Student: The target is the Defective in cullin neddylation protein from Penicillium, possibly just one domain of it, and the binder is a nanobody.

Target sequence: MQAHAKLLRERIPQDPSLFRRVYRYAFPLSRMQGQRNLQFEIAAEQWRLFFTTDHGGVAWNTATTPWLDWWIEFLEERGKKPVNKDLWEQVEVFMRKSLEDEEMGWWSPDGAWPGALDDFVAWVQAKRGKESEMEVE

Starting nanobody: QVKLQESGGGLVQPGGSLRLSCASSVPVSSFLFMGWYRQAPGKQRELVAGIFFYGFTLYADSVKGRFTISRDDAKNTVFLQMNSLTTEDTAVYYCNALEVTPDGLDEYWGQGTQVTVSS

Modelled complex:
Amino acid sequence: MQAHAKLLRERIPQDPSLFRRVYRYAFPLSRMQGQRNLQFEIAAEQWRLFFTTDHGGVAWNTATTPWLDWWIEFLEERGKKPVNKDLWEQVEVFMRKSLEDEEMGWWSPDGAWPGALDDFVAWVQAKRGKESEMEVE
Amino acid sequence: QVKLQESGGGLVQPGGSLRLSCASSVPVSSFLFMGWYRQAPGKQRELVAGIFFYGFTLYADSVKGRFTISRDDAKNTVFLQMNSLTTEDTAVYYCNALEVTPDGLDEYWGQGTQVTVSS
């Protein structure tokens, strides 16, 4: 079968639907026996693989915004909490929207995002607000 | 049509080592996940070690530090290096692979290879 002959890591960056399905399957496959959530360290390592191009992922860091690095930094500051299924799934959705519009015009405080992602938006805005104030005459 | 074939099982003394191989009829890099499972008599099959397409590895707590999963894309083979074996590692070991399809996941299993740790 032609799909079997082709490297999965070459297919995933070209097909966002395939990426999402693979990404979502990684959650239950990566859970420790008897646990509902991913340990932070496992989730972070997986995010570094899925959101860079080195092994067939999609780059989330951009020339203007180190989104992946900032996401991990934010979560470390937040106490490295376990990652539940909803957060895992919504990070990929957030990543897609952030790459489409890095100024986050698509986000609103009354949206249905997990609280960690709402807090991350505030964290990013505060970080950018300081940088913007420094650049304004 | 995907065929997985295990080899390398056998009888070994406690403290010994074995290396299991799982040869695939299709490129192993095409699977989302490949795993080694084991089943001892009267027990449920359990994941021992797994490897994702991008190389991330997982281990059961009972084998962590003693077992190493690896993948050789050129040989279309996944390996399980088992060191410091104990009688608790005695089981049939199965190779497993998961393929992402439009409808979900297709799952493939090898026939199993017996590992017996006995003095």

Where is the site?

Tutor: It is a largely helical surface, including the target's L8, V22, Y25, L29, Q46, L49 and F50. Numbering runs sequentially along each chain, without an antibody scheme. Nothing here is measured in a lab: the structures are computed, and each effect is judged from the modelled interface. Every variant is built on the best design so far, the reference, and compared with it.

Student: What happens with S29I and F56I?

Tutor: The binder's S29, in CDR1, makes a backbone hydrogen bond with target L8, while F56, in CDR2, lies against target I42, E45, Q46 and L49. The pair is predicted to be severely damaging. No reliable bound arrangement emerges, so neither mutation can be singled out.

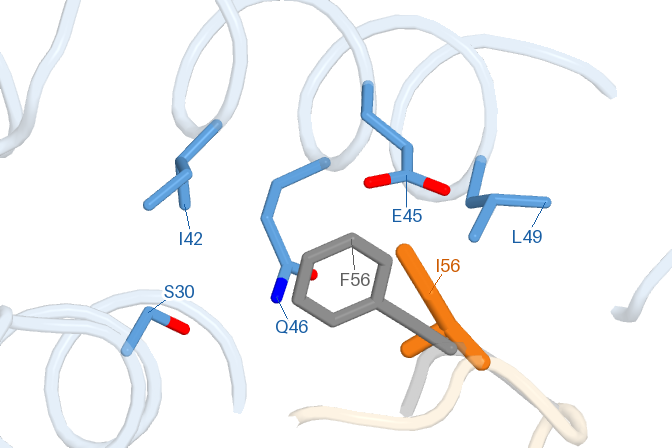
F56I near target S30, I42, E45, Q46 and L49, with the old side chain gray, the new one orange and target residues blue. Throughout, dashed lines are the polar contacts of just the one model drawn; only those that persist from model to model count as bonds in the text.

Student: And L98N with P102E, in CDR3?

Tutor: L98 rests on target L29, and P102 only grazes target R21. This variant is predicted to bind better and becomes the reference. Both new residues make just glancing contact with those partners. The binder's Y54 gains target H55 and its L32 loses target V22, but the contacts offer no clear explanation.

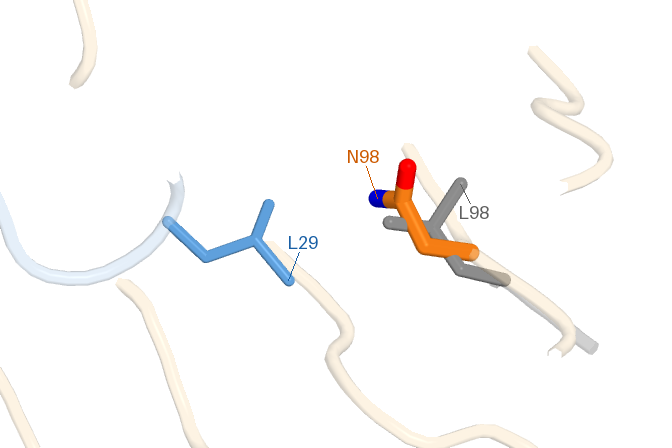
L98N beside target L29.

Student: What about Y54H, in CDR2?

Tutor: Y54 hydrogen-bonds to target Q46 and leans on Q46, L49, F50 and H55. Histidine is predicted to be advantageous and is carried forward. It keeps the hydrogen bond and the L49 and F50 contacts. The binder's F52 now reaches target S30, F53 reaches target F50, and framework D73 forms a salt bridge with target R9. The smaller polar ring may let its neighbours settle closer.

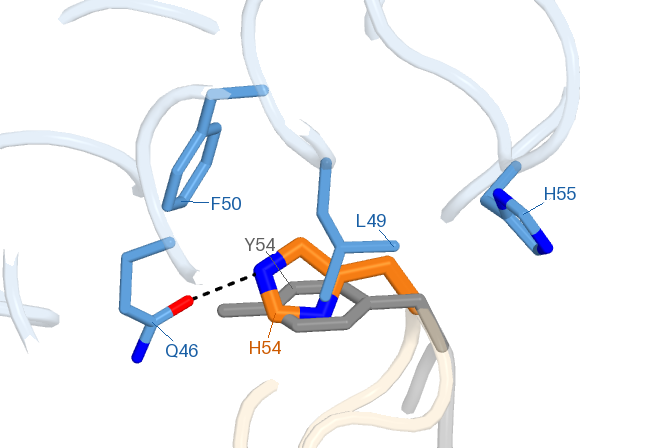
Y54H among target Q46, L49, F50 and H55.

Student: How does F56K fare?

Tutor: F56 covers target I42, E45, Q46 and L49. With lysine, the nanobody is predicted to bind more weakly. K56 forms a salt bridge with E45 and retains L49, but gives up I42 and Q46, and the binder's D73 loses its salt bridge. An exposed charge pair probably cannot repay the lost nonpolar coverage.

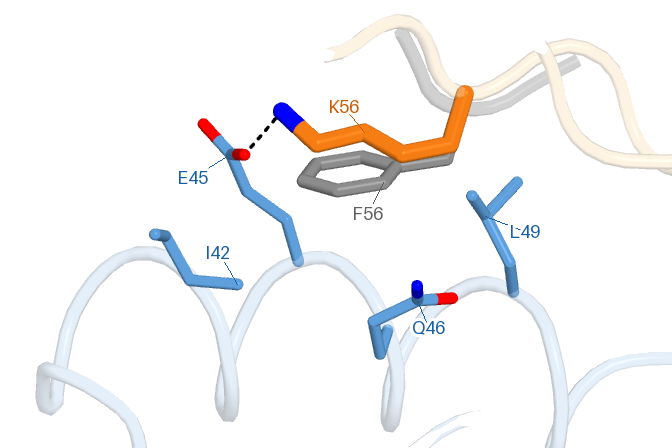
F56K alongside target I42, E45, Q46 and L49.

Student: Suppose we combine L58A and V100I.

Tutor: L58, in CDR2, sits on target S30, and V100, in CDR3, on target V22. The combination is predicted to bind worse. I100 spreads across target L18, R21, V22 and Y25, whereas A58 has no lasting contact. Shortening residue 58 may be the cost, though this pair cannot establish that.

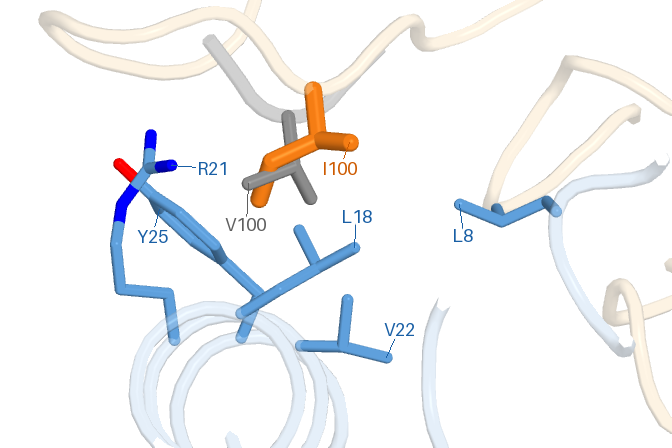
V100I with target L8, L18, R21, V22 and Y25.

Student: What do F52L and L105V do?

Tutor: F52, in CDR2, spans target A26, L29 and S30, and L105, in CDR3, meets target Y25. Together the mutations are predicted to be highly damaging. V105 still meets Y25, but L52 retains only A26, and the binder's L58 comes off target S30. Losing the broad ring is the likelier cause, although it is not isolated.

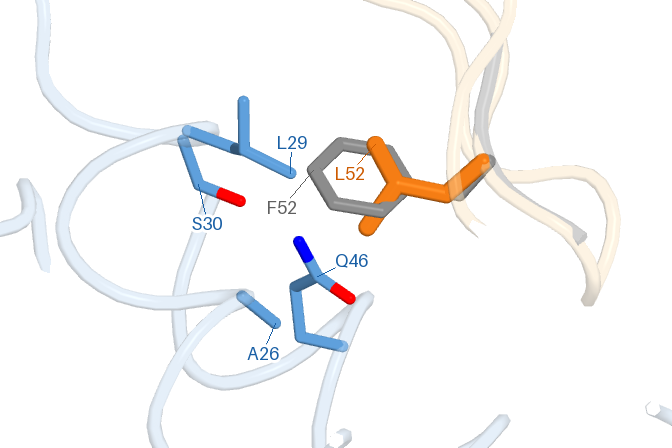
F52L facing target A26, L29, S30 and Q46.

Student: And F33M with L58E?

Tutor: F33, in CDR1, contacts target L29, and L58 contacts target S30. This variant is predicted to bind more weakly. M33 keeps its partner, while E58 merely skims both target residues. Position 58 may prefer a sizeable nonpolar side chain, which would fit the alanine variant too, but both results involve a second mutation.

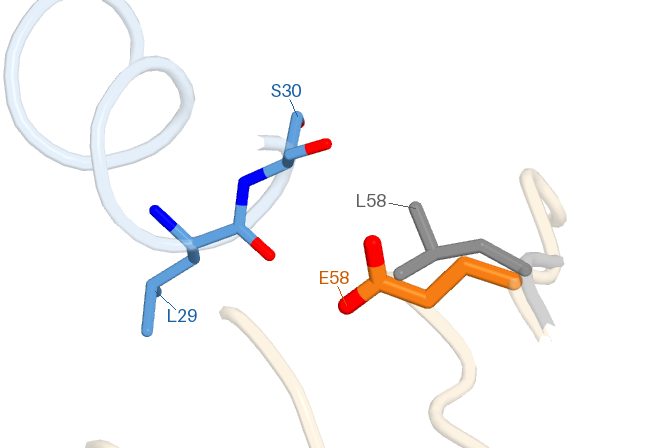
L58E next to target L29 and S30.

Student: What about F53L alone?

Tutor: F53, in CDR2, nestles among target L8, R9, I12, V22 and F50. Leucine is predicted to be damaging. It keeps L8 and R9, adding a backbone hydrogen bond to R9, but misses the other three. The binder's S29 also loses its hold on target L7 and L8, and D73 its salt bridge. Leucine seems too small for this hydrophobic pocket.

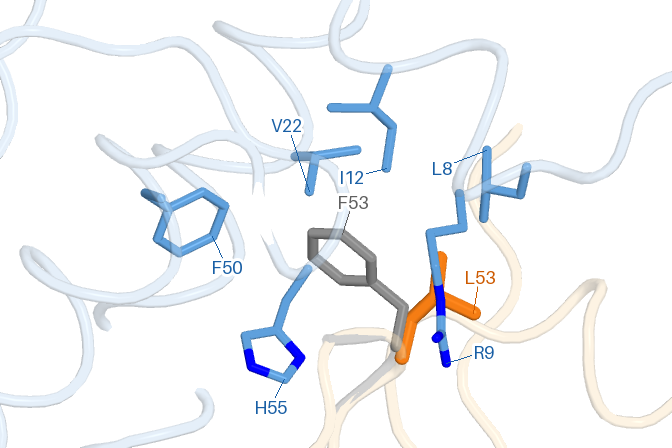
F53L amid target L8, R9, I12, V22, F50 and H55.

Student: How do H54F and N98E turn out?

Tutor: H54 hydrogen-bonds to target Q46 and touches L49 and F50, while N98 brushes target L29. The variant is predicted to bind far worse, with no dependable placement on the target. Phenylalanine's side chain cannot make that hydrogen bond, and glutamate would put a charge near a leucine. Either could be responsible.

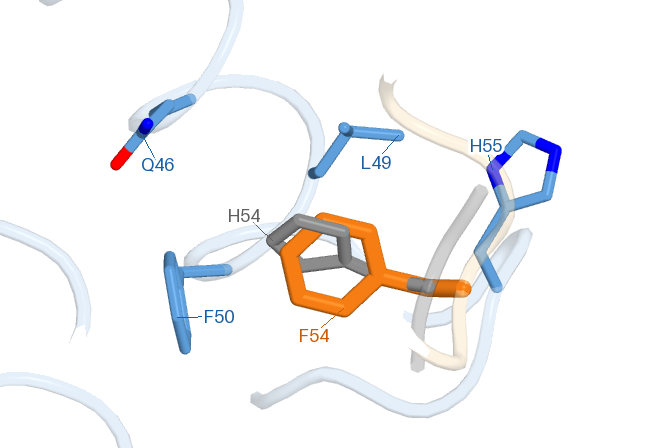
H54F with target Q46, L49, F50 and H55.

Student: What if V100I is paired with T101S?

Tutor: V100 touches target V22, and T101 lies at the edge of target R21. The pair is predicted to be tolerated, with essentially no change, so the reference stays. I100 covers target L18, V22 and Y25, and the backbones of binder S101 and G104 hydrogen-bond to R21. These additions bring no evident benefit, and the result points further toward L58A as the earlier liability.

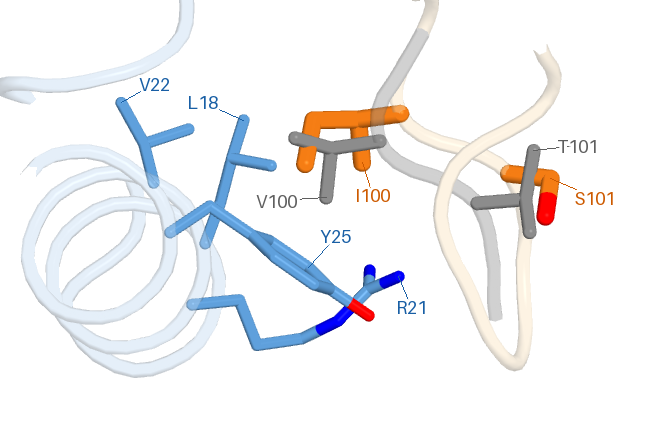
V100I and T101S near target L18, R21, V22 and Y25.

Student: And S30P, in the binder's CDR1?

Tutor: In the reference, this serine has only a faint contact with target L8. Proline is predicted to bind about equally well and is not kept. It skims target A5, K6, L8 and R11, suggesting a peripheral position. Binder D73 loses its salt bridge to target R9, but binder R71 also moves away from that like charge, so the effects may cancel.

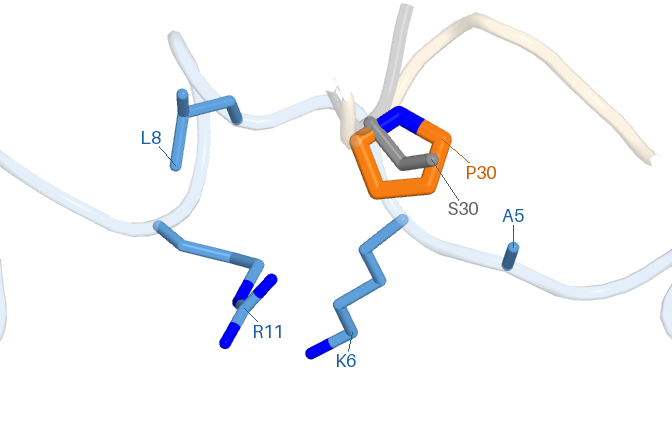
S30P beside target A5, K6, L8 and R11.

Student: What comes of N98I with G104S?

Tutor: N98 grazes target L29, and G104 grazes target Y25. The mutations are predicted to be damaging. I98 lies against both, and the backbones of binder residues 101, 102 and 104 hydrogen-bond to target R21, but the binder's F52 loses target S30. Perhaps drawing CDR3 closer unsettles CDR2, though the contacts leave this uncertain.

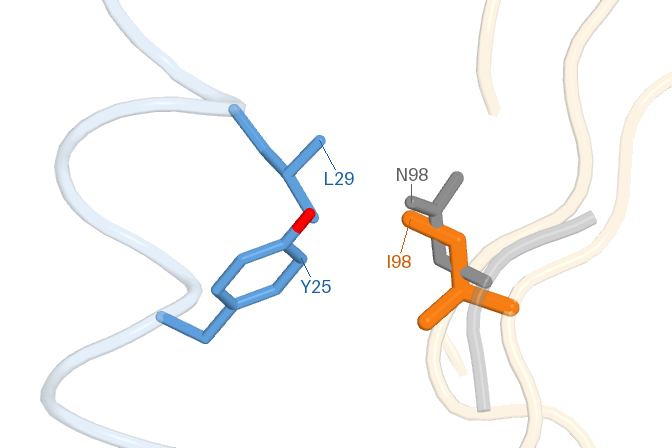
N98I near target Y25 and L29.

Student: How about F53Y and H54Y?

Tutor: F53 fills the pocket that includes target F50, and H54 holds target Q46, L49 and F50. With two tyrosines, the nanobody is predicted to bind worse. Y53 loses F50, Y54 keeps the hydrogen bond and adds target H55, and the binder's D73 salt bridge disappears. Since this reverses the favorable Y54H, the decline need not come from F53Y.

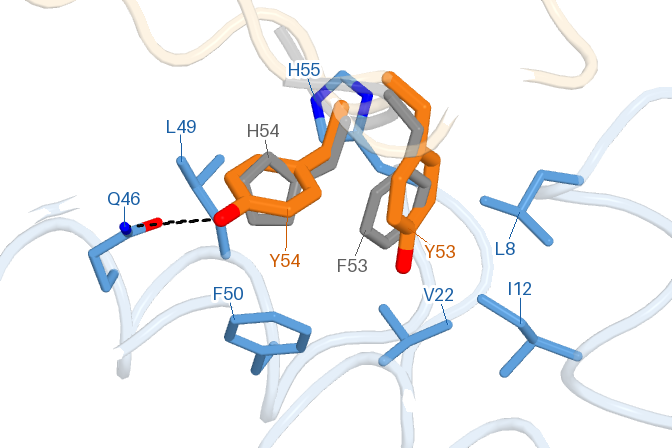
F53Y and H54Y among target L8, I12, V22, Q46, L49, F50 and H55.

Student: And F33K with F56L?

Tutor: F33 lies on target L29, and F56 on target I42, E45, Q46 and L49. This variant is predicted to bind more tightly and becomes the reference. K33 stays against L29 and hydrogen-bonds to its backbone, while binder N98 and L105 also close on L29. L56 keeps all its old partners except I42. Lysine plausibly offers both a nonpolar stem and a bonding tip while leucine preserves coverage, but their contributions cannot be separated.

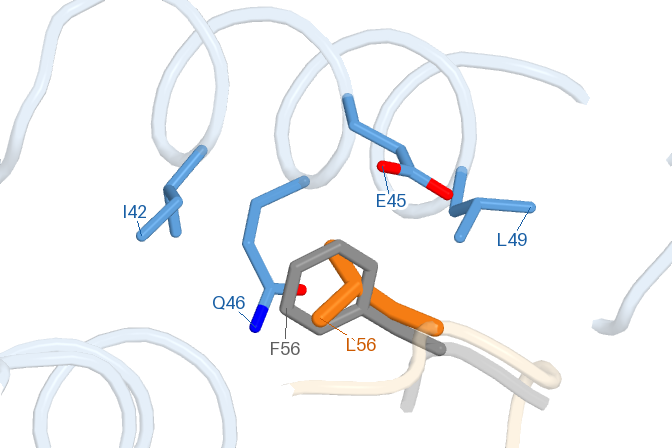
F56L against target I42, E45, Q46 and L49.

Student: What about F53V with G104I?

Tutor: F53 contacts target L8, R9, I12, V22 and F50, while G104 hardly meets target Y25. The variant is predicted to bind much more weakly. V53 reaches only L8 and R9, and I104 remains marginal. As with leucine, the pocket is probably underfilled, though replacing a flexible glycine may add to the cost.

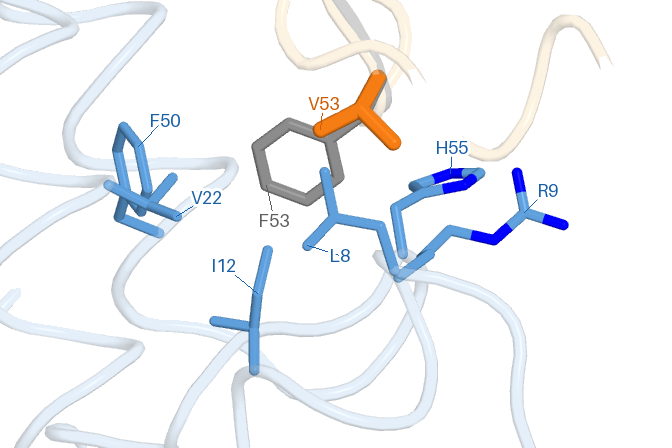
F53V with target L8, R9, I12, V22, F50 and H55.

Student: Which design is best overall?

Tutor: The one carrying F33K, Y54H, F56L, L98N and P102E. It is predicted to bind far better than the start, with a confidently modelled interface.

Final nanobody: QVKLQESGGGLVQPGGSLRLSCASSVPVSSFLKMGWYRQAPGKQRELVAGIFFHGLTLYADSVKGRFTISRDDAKNTVFLQMNSLTTEDTAVYYCNANEVTEDGLDEYWGQGTQVTVSS

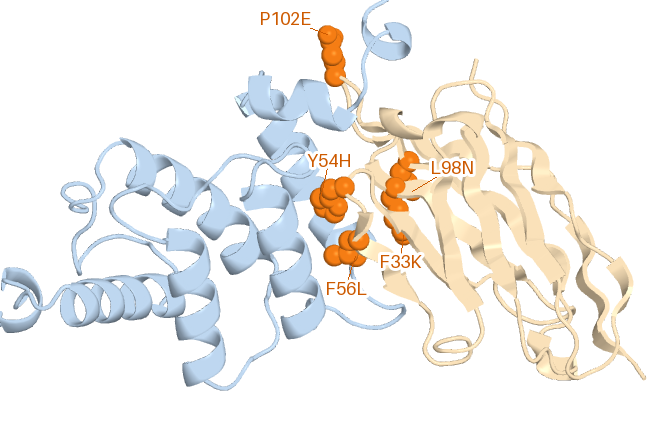
The final complex, with the target pale blue, the binder pale orange and side chains that differ from the start as orange spheres.

Student: So what does this target want from a binder?

Tutor: The predictions favor an interface centred on CDR2. The clearest preferences are phenylalanine at binder position 53, filling the pocket of target L8, I12, V22 and F50, and histidine at 54, hydrogen-bonding to target Q46. Leucine or phenylalanine suits 56, over target L49. Paired mutations also support phenylalanine at 52 and leucine at 58, around target L29 and S30, and lysine at 33 with asparagine at 98, beside L29. The binder's L32, V100 and L105 cover target V22, Y25 and L29 between them, and its S29 backbone pairs with target L8.

The predictions argue against shrinking 53, trading coverage for a salt bridge at 56 and, less certainly, shrinking 52, shortening or charging 58, or removing the hydrogen-bonding group at 54. Extra CDR3 contacts with target R21 bring no predicted gain in these variants, and are no substitute for a well-seated CDR2.